Target, an ACT domain-containing protein from Peptoclostridium: MERMLSLKVESGMETLLRVVGVLRRKEFDIKNLQMDFSQCGGSSLLITLNDSEKQGLKQAIKQMEKLVDVYEITEFKGEN

Starting antibody Fv, heavy and light variable domains: VH: QVQLVQSGAELKKPGASVKLSCKASGYTYRGYSMSWVKQATGQGLEWIGEIIVRADLAYYNEKFKGRATLTADKSTSTAYMELRSLRSEDSAVYFCARQEGLDDSAIWGTGTTVTVSS VL: DIQMTQSPSSLSASVGDRVTITCKASDHVGDNLAWYQQKPGQAPRLLISGASTLQTGVPSRFSGSGTGKDYTLTISSLQPEDFATYYCQQDYSDVSTFGGGTKVEIK

Structure prediction before any mutation:
Amino acid sequence: MERMLSLKVESGMETLLRVVGVLRRKEFDIKNLQMDFSQCGGSSLLITLNDSEKQGLKQAIKQMEKLVDVYEITEFKGEN
Amino acid sequence: QVQLVQSGAELKKPGASVKLSCKASGYTYRGYSMSWVKQATGQGLEWIGEIIVRADLAYYNEKFKGRATLTADKSTSTAYMELRSLRSEDSAVYFCARQEGLDDSAIWGTGTTVTVSS
Amino acid sequence: DIQMTQSPSSLSASVGDRVTITCKASDHVGDNLAWYQQKPGQAPRLLISGASTLQTGVPSRFSGSGTGKDYTLTISSLQPEDFATYYCQQDYSDVSTFGGGTKVEIK
């Protein structure tokens, strides 16, 4: 089942590189990455992944919590 | 370069508690996970647990659950490990280690010797 | 928990020998595998990250290989300063584990 993780990032591209590195190393099944670079309230990043018990949404949240320039880490439920 | 400065040696009696500290010096706010590792004399390395400092979430080796507590103080860049109900087999050197960024590389403290004897 | 079985537990070798140390995981760890060197009275020193990535300042005679569950640390030509104990570590799962160690001694 696809699930979406929403987060805010500081330091734009540098932090994106760290996020992608973690996602690759921990072997998450990533379907989409969408980043919107913003001057206001930090940049936003939306990660779509296939959920699982071993490397799914819960583990992704854990790994993002380890990154200092990443904050407001929540599941994005969307409308529909 | 970041260094981890650990508290001094501890001599304790069985049944007591000990709280060890690990202070990061220098520029340190990257890599918010601090691990703790036990090494008894002549033995291998044993992972105790880690704390994700920002989330105040700790993960433990099952062997140490119930007796170990990992905490951290972001304002002082110091991580703590408390070990309760000490036994003679808890006599060991205790290392802290910090993973920096994406690497497995760890910045290691020099270790704190804990001796548990009557 | 993922158990790391390291072999041999000890070995004796001469300067110039090729040394191979293996580490087997009980479950998949991918490239979340590290190798450490430890000398008496010291903290462990990271040698290899990501199964095969040599750390800065580590001599090129050290190399790591493997994937999935089976990993190898190789020292191509043993030097006097390489007599130490070596550990693997997985950091794939929420609970990290070390191998039992391999003591490399002078013959």
């Amino acid at each position: 089942m696809e699930r979406m993780l929403s987060l805010k990032v500081e330091s734009g591209m540098e932090t994106l590189l760290r996020v992608v590195g973690v996602l690759r190393r921990k072997e998450f099944d990533i379907k989409n990455l969408q980043m919107d670079f913003s001057q206001c309230g930090g940049s936003s990043l939306l990660i779509t992944l296939n959920d699982s018990e071993k490397q799914g949404l819960k583990q992704a949240i854990k790994q993002m919590e380890k990154l200092v320039d990443v904050y407001e880490i929540t599941e994005f439920k969307g409308e529909n | 370069q970041v260094q981890l400065v650990q508290s001094g040696a501890e001599l304790k009696k069985p049944g007591a508690s000990v709280k060890l500290s690990c202070k990061a010096s220098g520029y340190t706010y990257r890599g918010y996970s601090m691990s703790w590792v036990k090494q008894a004399t002549g033995q291998g390395l044993e992972w105790i647990g880690e704390i994700i400092v920002r989330a105040d979430l700790a993960y433990y080796n099952e062997k140490f659950k119930g007796r170990a507590t990992l905490t951290a103080d972001k304002s002082t860049s110091t991580a703590y490990m408390e070990l309760r109900s000490l036994r003679s087999e808890d006599s060991a050197v205790y290392f802290c280690a910090r993973q920096e960024g994406l690497d497995d590389s760890a910045i290691w403290g020099t270790g704190t010797t804990v001796t548990v004897s009557s | 928990d993922i158990q790391m079985t390291q072999s041999p537990s000890s070995l004796s070798a001469s300067v110039g020998d090729r040394v191979t140390i293996t580490c087997k995981a009980s479950d998949h760890v991918g490239d979340n595998l590290a190798w450490y060197q430890q000398k008496p009275g010291q903290a462990p020193r990271l040698l290899i990250s990501g199964a095969s990535t040599l750390q800065t300042g580590v001599p090129s005679r050290f190399s790591g290989s493997g994937t999935g569950k089976d990993y190898t640390l190789t020292i191509s030509s043993l030097q006097p300063e390489d007599f130490a104990t070596y550990y693997c570590q997985q950091d794939y799962s929420d609970v990290s584990t070390f191998g039992g160690g391999t003591k490399v001694e002078i013959k």

The site was a largely helical surface, rich in positive charge, around target Arg18 to Glu27 and Lys54 to Ile73. Heavy-chain CDR-H2 lay against target Lys62, Glu65 and Lys66, CDR-H3 reached target Arg18 through Arg25, and the light chain met target Arg25 to Glu27, Lys54, Gln55 and Lys62. Numbering is sequential along each chain. All structures and binding changes described here were computed, with nothing measured in the lab.

The first candidate, heavy-chain G101E in CDR-H3, was predicted to destabilize the complex relative to the starting design. Glycine had made no steady contact, whereas glutamate lay against target Lys66 and Leu67 and hydrogen-bonded to the Val68 backbone. Losses elsewhere, including the salt bridge from light-chain Asp94 to target Lys62, may have outweighed these gains.

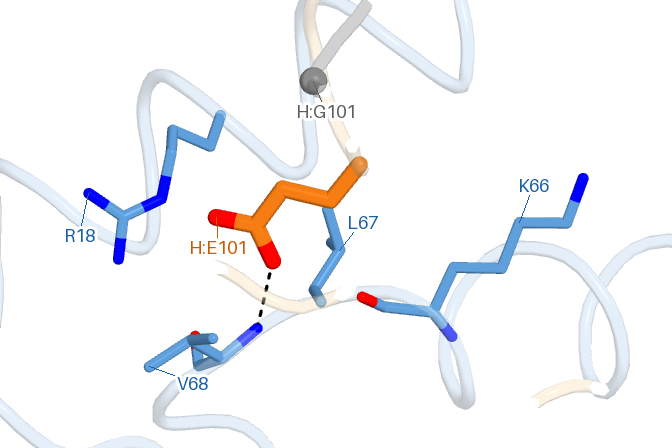
Heavy-chain G101E near target Arg18, Lys66, Leu67 and Val68, with the old binder overlaid on the new pose (old side chain gray, new orange, target blue). Throughout, dashed lines are the polar contacts of just the one model drawn; the text goes by what most predictions agree on, which may be fewer bonds.

Heavy-chain D103E left predicted binding essentially unchanged and was not kept. The CDR-H3 aspartate had only grazed target Arg25, and the longer glutamate found no steady partner.

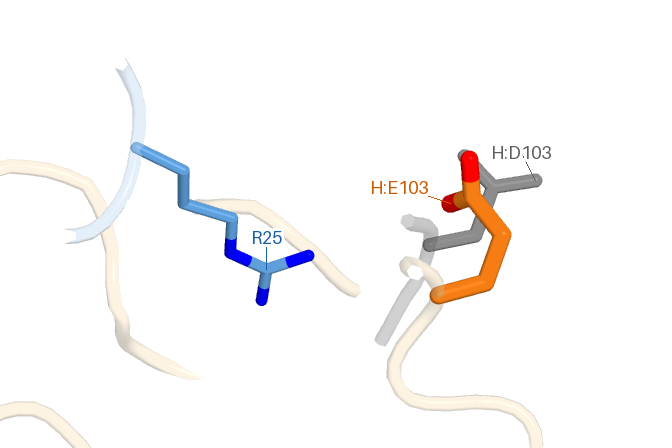
Heavy-chain D103E beside target Arg25.

With heavy-chain R54L in CDR-H2, the antibody was expected to be a weaker binder. Arginine had formed a salt bridge with target Glu65 and hydrogen bonds to the backbone of Met64, Leu67 and Val70, near a helix end. Leucine merely brushed target Val70, and its inability to donate side-chain hydrogen bonds probably explained the decline.

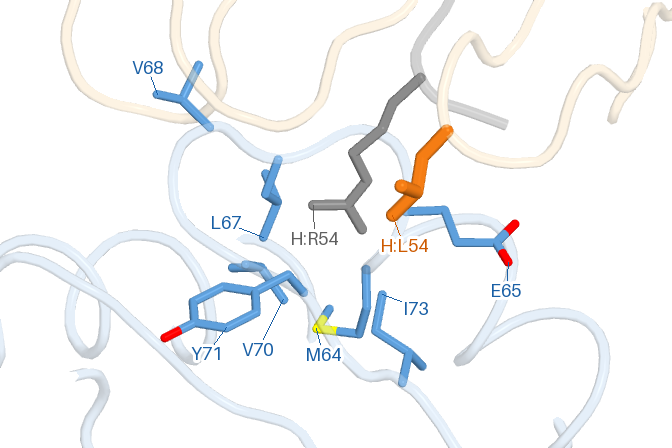
Heavy-chain R54L with target Met64, Glu65, Leu67 and Val70.

Light-chain Y92D was predicted to bind more weakly. The CDR-L3 tyrosine had rested against target Gln55, a contact that a short, charged side chain might not replace. The mutant could not be placed reliably, so the cause remained uncertain.

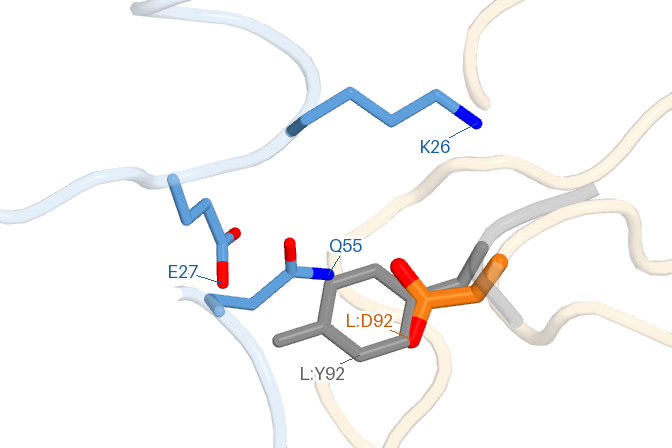
Light-chain Y92D overlaid on the earlier pose, near target Lys26, Glu27 and Gln55.

Heavy-chain L102V made no appreciable difference to predicted binding, so leucine stayed. Valine gave up contact with target Arg18 and Gly21 but still touched Val22 and kept the backbone hydrogen bond to Arg25. A smaller hydrophobic residue apparently sufficed.

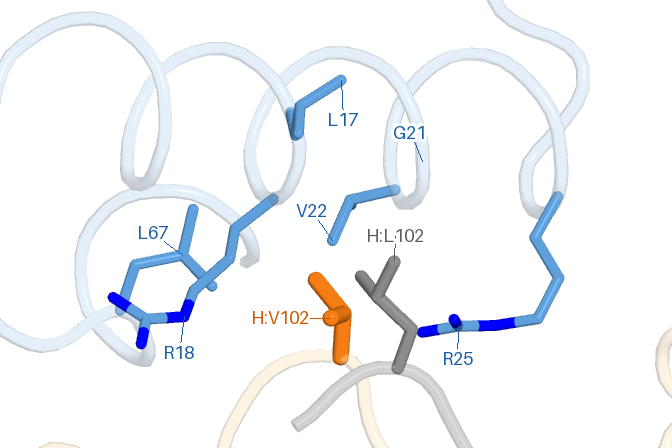
Heavy-chain L102V among target Arg18, Gly21, Val22 and Arg25.

Pairing heavy-chain G101E with light-chain G30Y was predicted to destabilize the complex. The glutamate sat as before, while the CDR-L1 tyrosine reached target Gln55 and Gly56, where glycine had only skimmed Glu27. The pose shifted, and heavy-chain Ile52 and Arg54 lost some contacts. Neither mutation could be singled out as the cause.

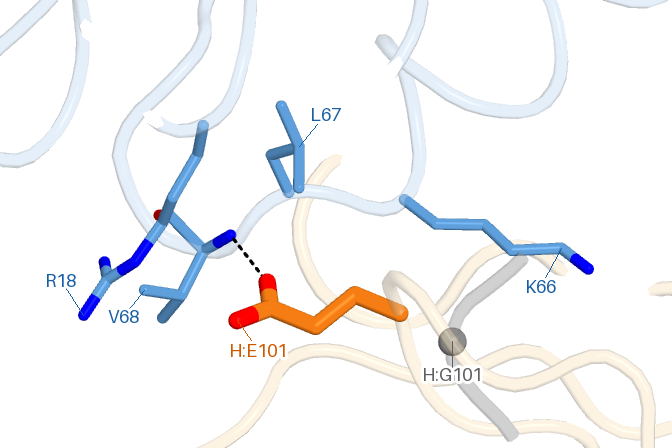
Heavy-chain G101E from this pair, near target Lys66, Leu67 and Val68, with the old binder overlaid on the new pose.

Heavy-chain A55W together with G101E was predicted to stabilize the complex, and this candidate replaced the starting design as the running best. In CDR-H2, alanine had touched only target Glu65. Tryptophan also covered the target's strand residues Tyr71 and Ile73 and hydrogen-bonded to the Glu65 backbone. Heavy-chain Glu101 now formed a salt bridge with target Arg18. Since G101E alone had fared worse, the broad indole ring probably tipped the balance, although A55W was never tested alone.

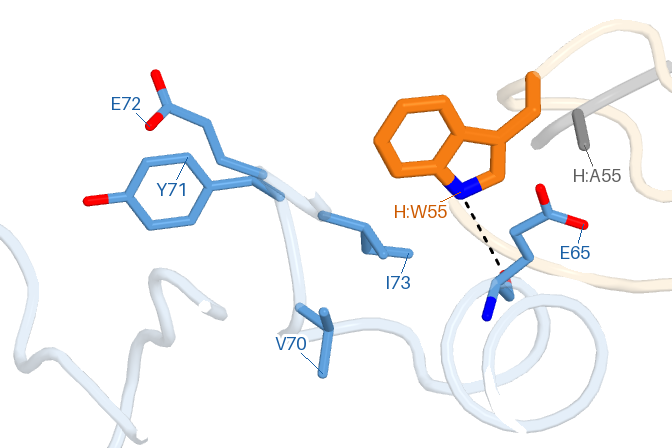
Heavy-chain A55W against target Glu65, Tyr71 and Ile73.

On this background, heavy-chain R54W was predicted to bind more weakly. Arginine's hydrogen bonds to the backbone of target Leu67 and Val70 disappeared, and tryptophan made no steady contact. As with leucine, hydrophobic bulk seemed a poor substitute for a flexible hydrogen-bond donor.

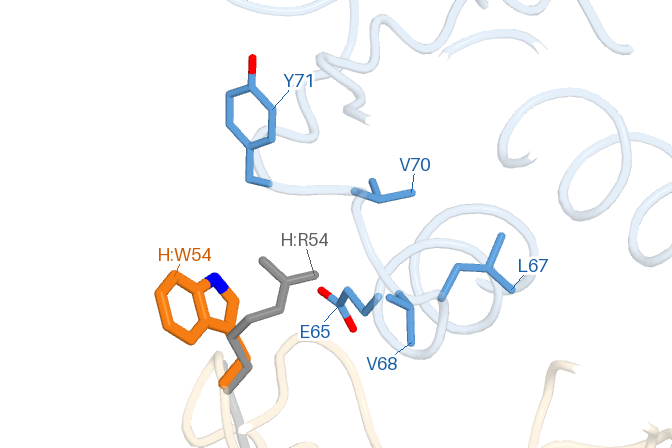
Heavy-chain R54W near target Leu67, Val68 and Val70.

The heavy-chain I52D candidate was expected to be a much weaker binder. This CDR-H2 isoleucine had nestled against target Glu65 and Lys66. Aspartate would remove nonpolar surface and put negative charge near target Glu65, but with no trustworthy pose for the mutant, that explanation was tentative.

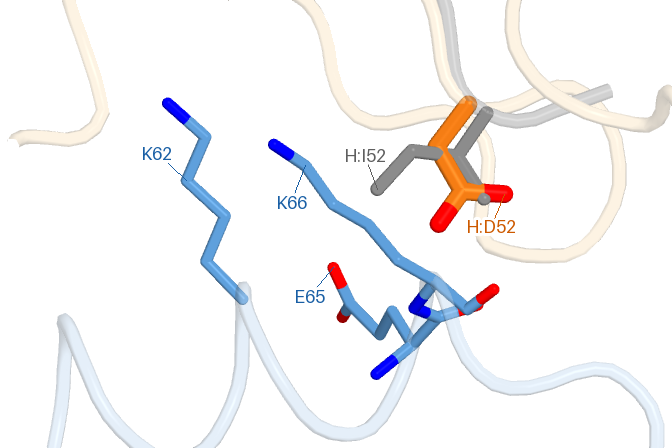
Heavy-chain I52D overlaid on the earlier pose, with target Lys62, Glu65 and Lys66.

Heavy-chain L57K, also in CDR-H2, was predicted to bind more tightly and became the running best. Leucine had leaned on target Glu65. Lysine preserved that contact and added a salt bridge, suggesting that a long side chain with a positive tip suited this acidic spot.

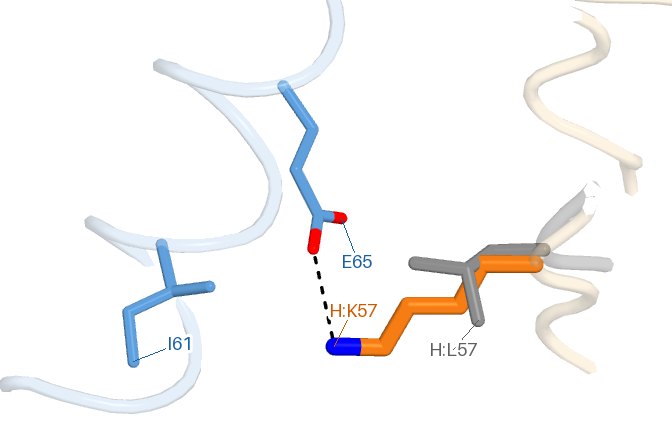
Heavy-chain L57K beside target Ile61 and Glu65.

Heavy-chain G31N in CDR-H1 was expected to give a stronger binder and was carried forward. Asparagine reached target Val68, where glycine had no steady contact. Heavy-chain Asp103 also gained salt bridges with target Lys26 and Lys66, so part of the benefit may have been indirect.

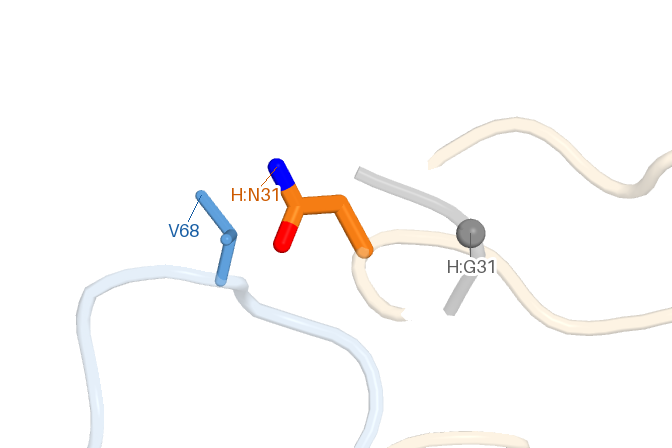
Heavy-chain G31N next to target Val68.

Combining heavy-chain L102R with light-chain G30Y was predicted to destabilize the complex severely. Leucine's contacts with target Val22 and Arg25 gave way to an arginine close to the like-charged target Arg18, while the tyrosine met target Glu27. Heavy-chain Glu101 traded target Arg18 for Arg25, and heavy-chain Asp103 lost its salt bridges. Repulsion was a plausible cause, but the tyrosine could have contributed.

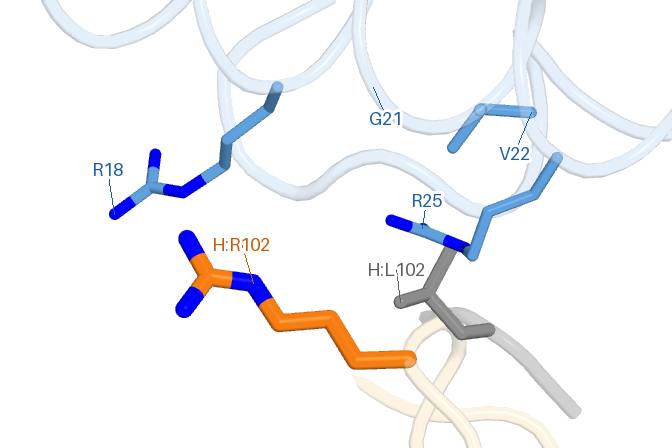
Heavy-chain L102R among target Arg18, Gly21, Val22 and Arg25.

Light-chain D31N in CDR-L1 was predicted to bind more weakly. Aspartate's salt bridge with target Arg24 vanished, leaving asparagine in faint contact with target Arg25 and Glu27. Heavy-chain Asn31 and Arg54 also lost contacts, making the cause hard to locate.

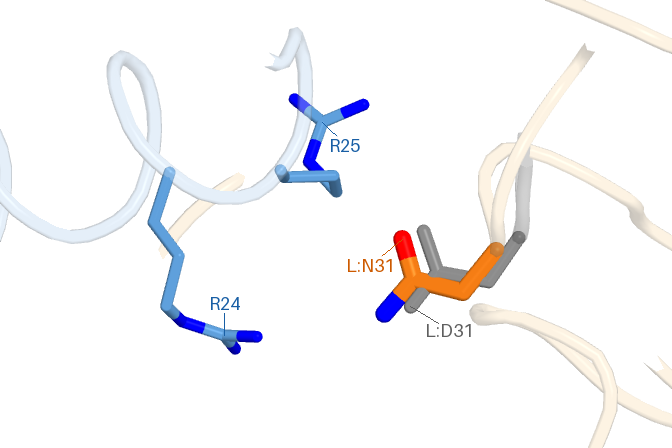
Light-chain D31N near target Arg24 and Arg25.

For heavy-chain R54K, predicted binding was about level with the running best, which kept arginine. Lysine still hydrogen-bonded to the backbone of target Leu67 and Val70, exchanging Glu65 for Val68. Together with the leucine and tryptophan results, this suggested a need for a long, positively charged donor.

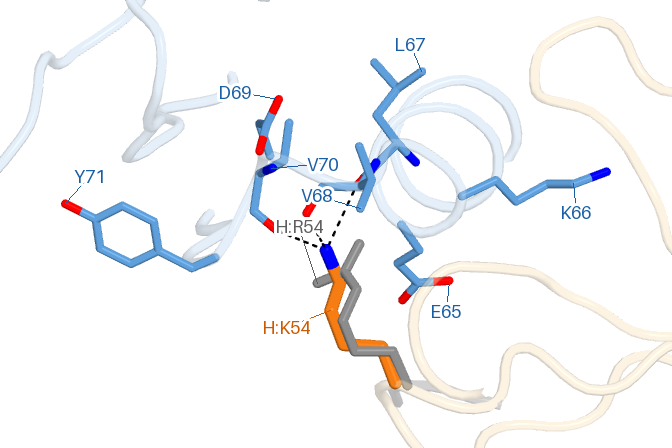
Heavy-chain R54K with target Glu65, Leu67, Val68 and Val70.

Light-chain D31S was predicted to be roughly neutral and was not adopted. Like asparagine, serine lost the salt bridge with target Arg24 and only brushed Arg25 and Glu27. That bridge therefore appeared dispensable, and the local contacts did not explain why asparagine had fared worse.

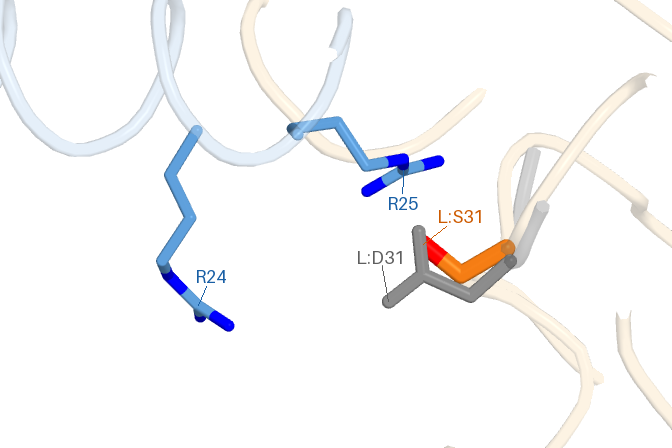
Light-chain D31S near target Arg24 and Arg25.

A candidate carrying light-chain N32L and Y92I was expected to be a far weaker binder. Leucine remained against target Arg25 but lacked asparagine's hydrogen bonds to its side chain and backbone. Isoleucine contacted target Lys26 in place of tyrosine's partners, Glu27 and Gln55. Either mutation could have been responsible, as both put purely aliphatic groups against a polar surface.

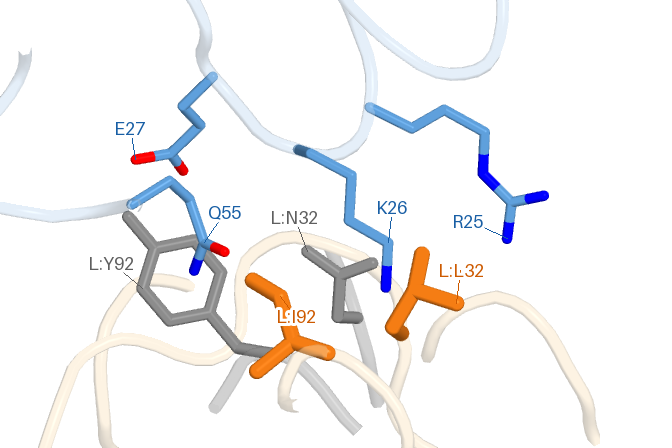
Light-chain N32L and Y92I with target Arg25, Lys26, Glu27 and Gln55.

Light-chain N32H with G50I was predicted to bind much more weakly. Histidine kept the hydrogen bond to the backbone of target Arg25 but not the other one to that residue. In CDR-L2, glycine had grazed target Arg25, and isoleucine made no steady contact. Heavy-chain Asp103 and Asp104 lost their salt bridges, perhaps because the added bulk disturbed this charged cluster, though the two mutations could not be separated.

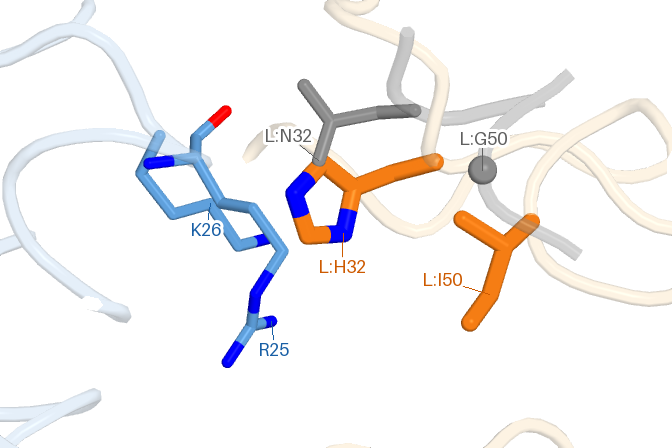
Light-chain N32H and G50I near target Arg25 and Lys26.

Heavy-chain S33Y in CDR-H1 was predicted to destabilize the complex. Tyrosine pressed against target Lys66, which serine had scarcely reached, but heavy-chain Arg54 lost contacts with target Glu65 and Val68, and heavy-chain Leu102 left target Val22. The ring may have displaced more useful interactions.

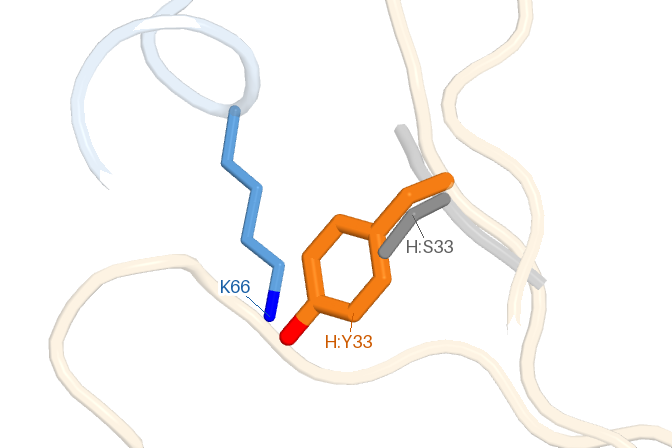
Heavy-chain S33Y beside target Lys66.

The best design overall carried heavy-chain G31N, A55W, L57K and G101E with the original light chain. It had a confidently modelled interface and was predicted to bind far more tightly than the starting design.

Final sequence: VH: QVQLVQSGAELKKPGASVKLSCKASGYTYRNYSMSWVKQATGQGLEWIGEIIVRWDKAYYNEKFKGRATLTADKSTSTAYMELRSLRSEDSAVYFCARQEELDDSAIWGTGTTVTVSS VL: DIQMTQSPSSLSASVGDRVTITCKASDHVGDNLAWYQQKPGQAPRLLISGASTLQTGVPSRFSGSGTGKDYTLTISSLQPEDFATYYCQQDYSDVSTFGGGTKVEIK

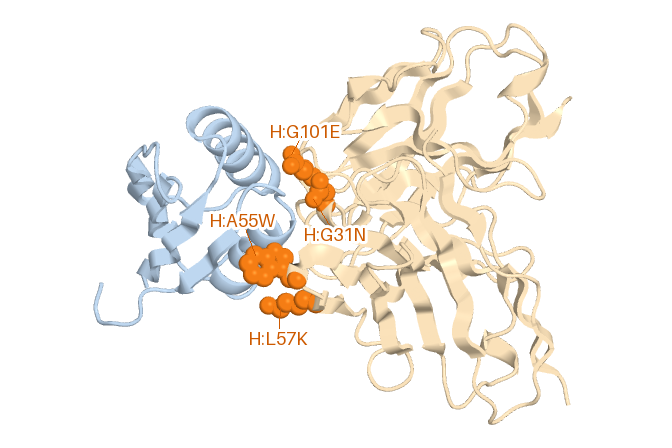
The final complex, with the target pale blue, the antibody pale orange and the mutated side chains as orange spheres.

The predictions favored charges matched to each part of this target. Acidic heavy-chain residues faced its basic groups: Glu50 met target Lys62 and Lys66, Glu101 met target Arg18, Asp103 met target Lys26 and Lys66, and Asp104 met target Arg25. Around target Glu65 and the nearby backbone, the preference switched to lysine at heavy-chain 57 and arginine or lysine at 54.

They also favored nonpolar contact from isoleucine at heavy-chain 52, leucine or valine at 102, and tryptophan at 55 over target Tyr71 and Ile73, the last in combination with Glu101. Asparagine suited heavy-chain 31. On the light chain, they supported keeping Asn32 and Tyr92, with aspartate or serine at 31.

The predictions argued against hydrophobic replacements at heavy-chain 54, aspartate at heavy-chain 52 or light-chain 92, and tyrosine at heavy-chain 33. Less certainly, because these were tested only in pairs, they disfavored positive charge at heavy-chain 102 and bulkier residues at light-chain 30, 32 and 50. Several candidates gained a contact yet were predicted to bind more weakly, so each new contact is best judged alongside what the rest of the interface loses.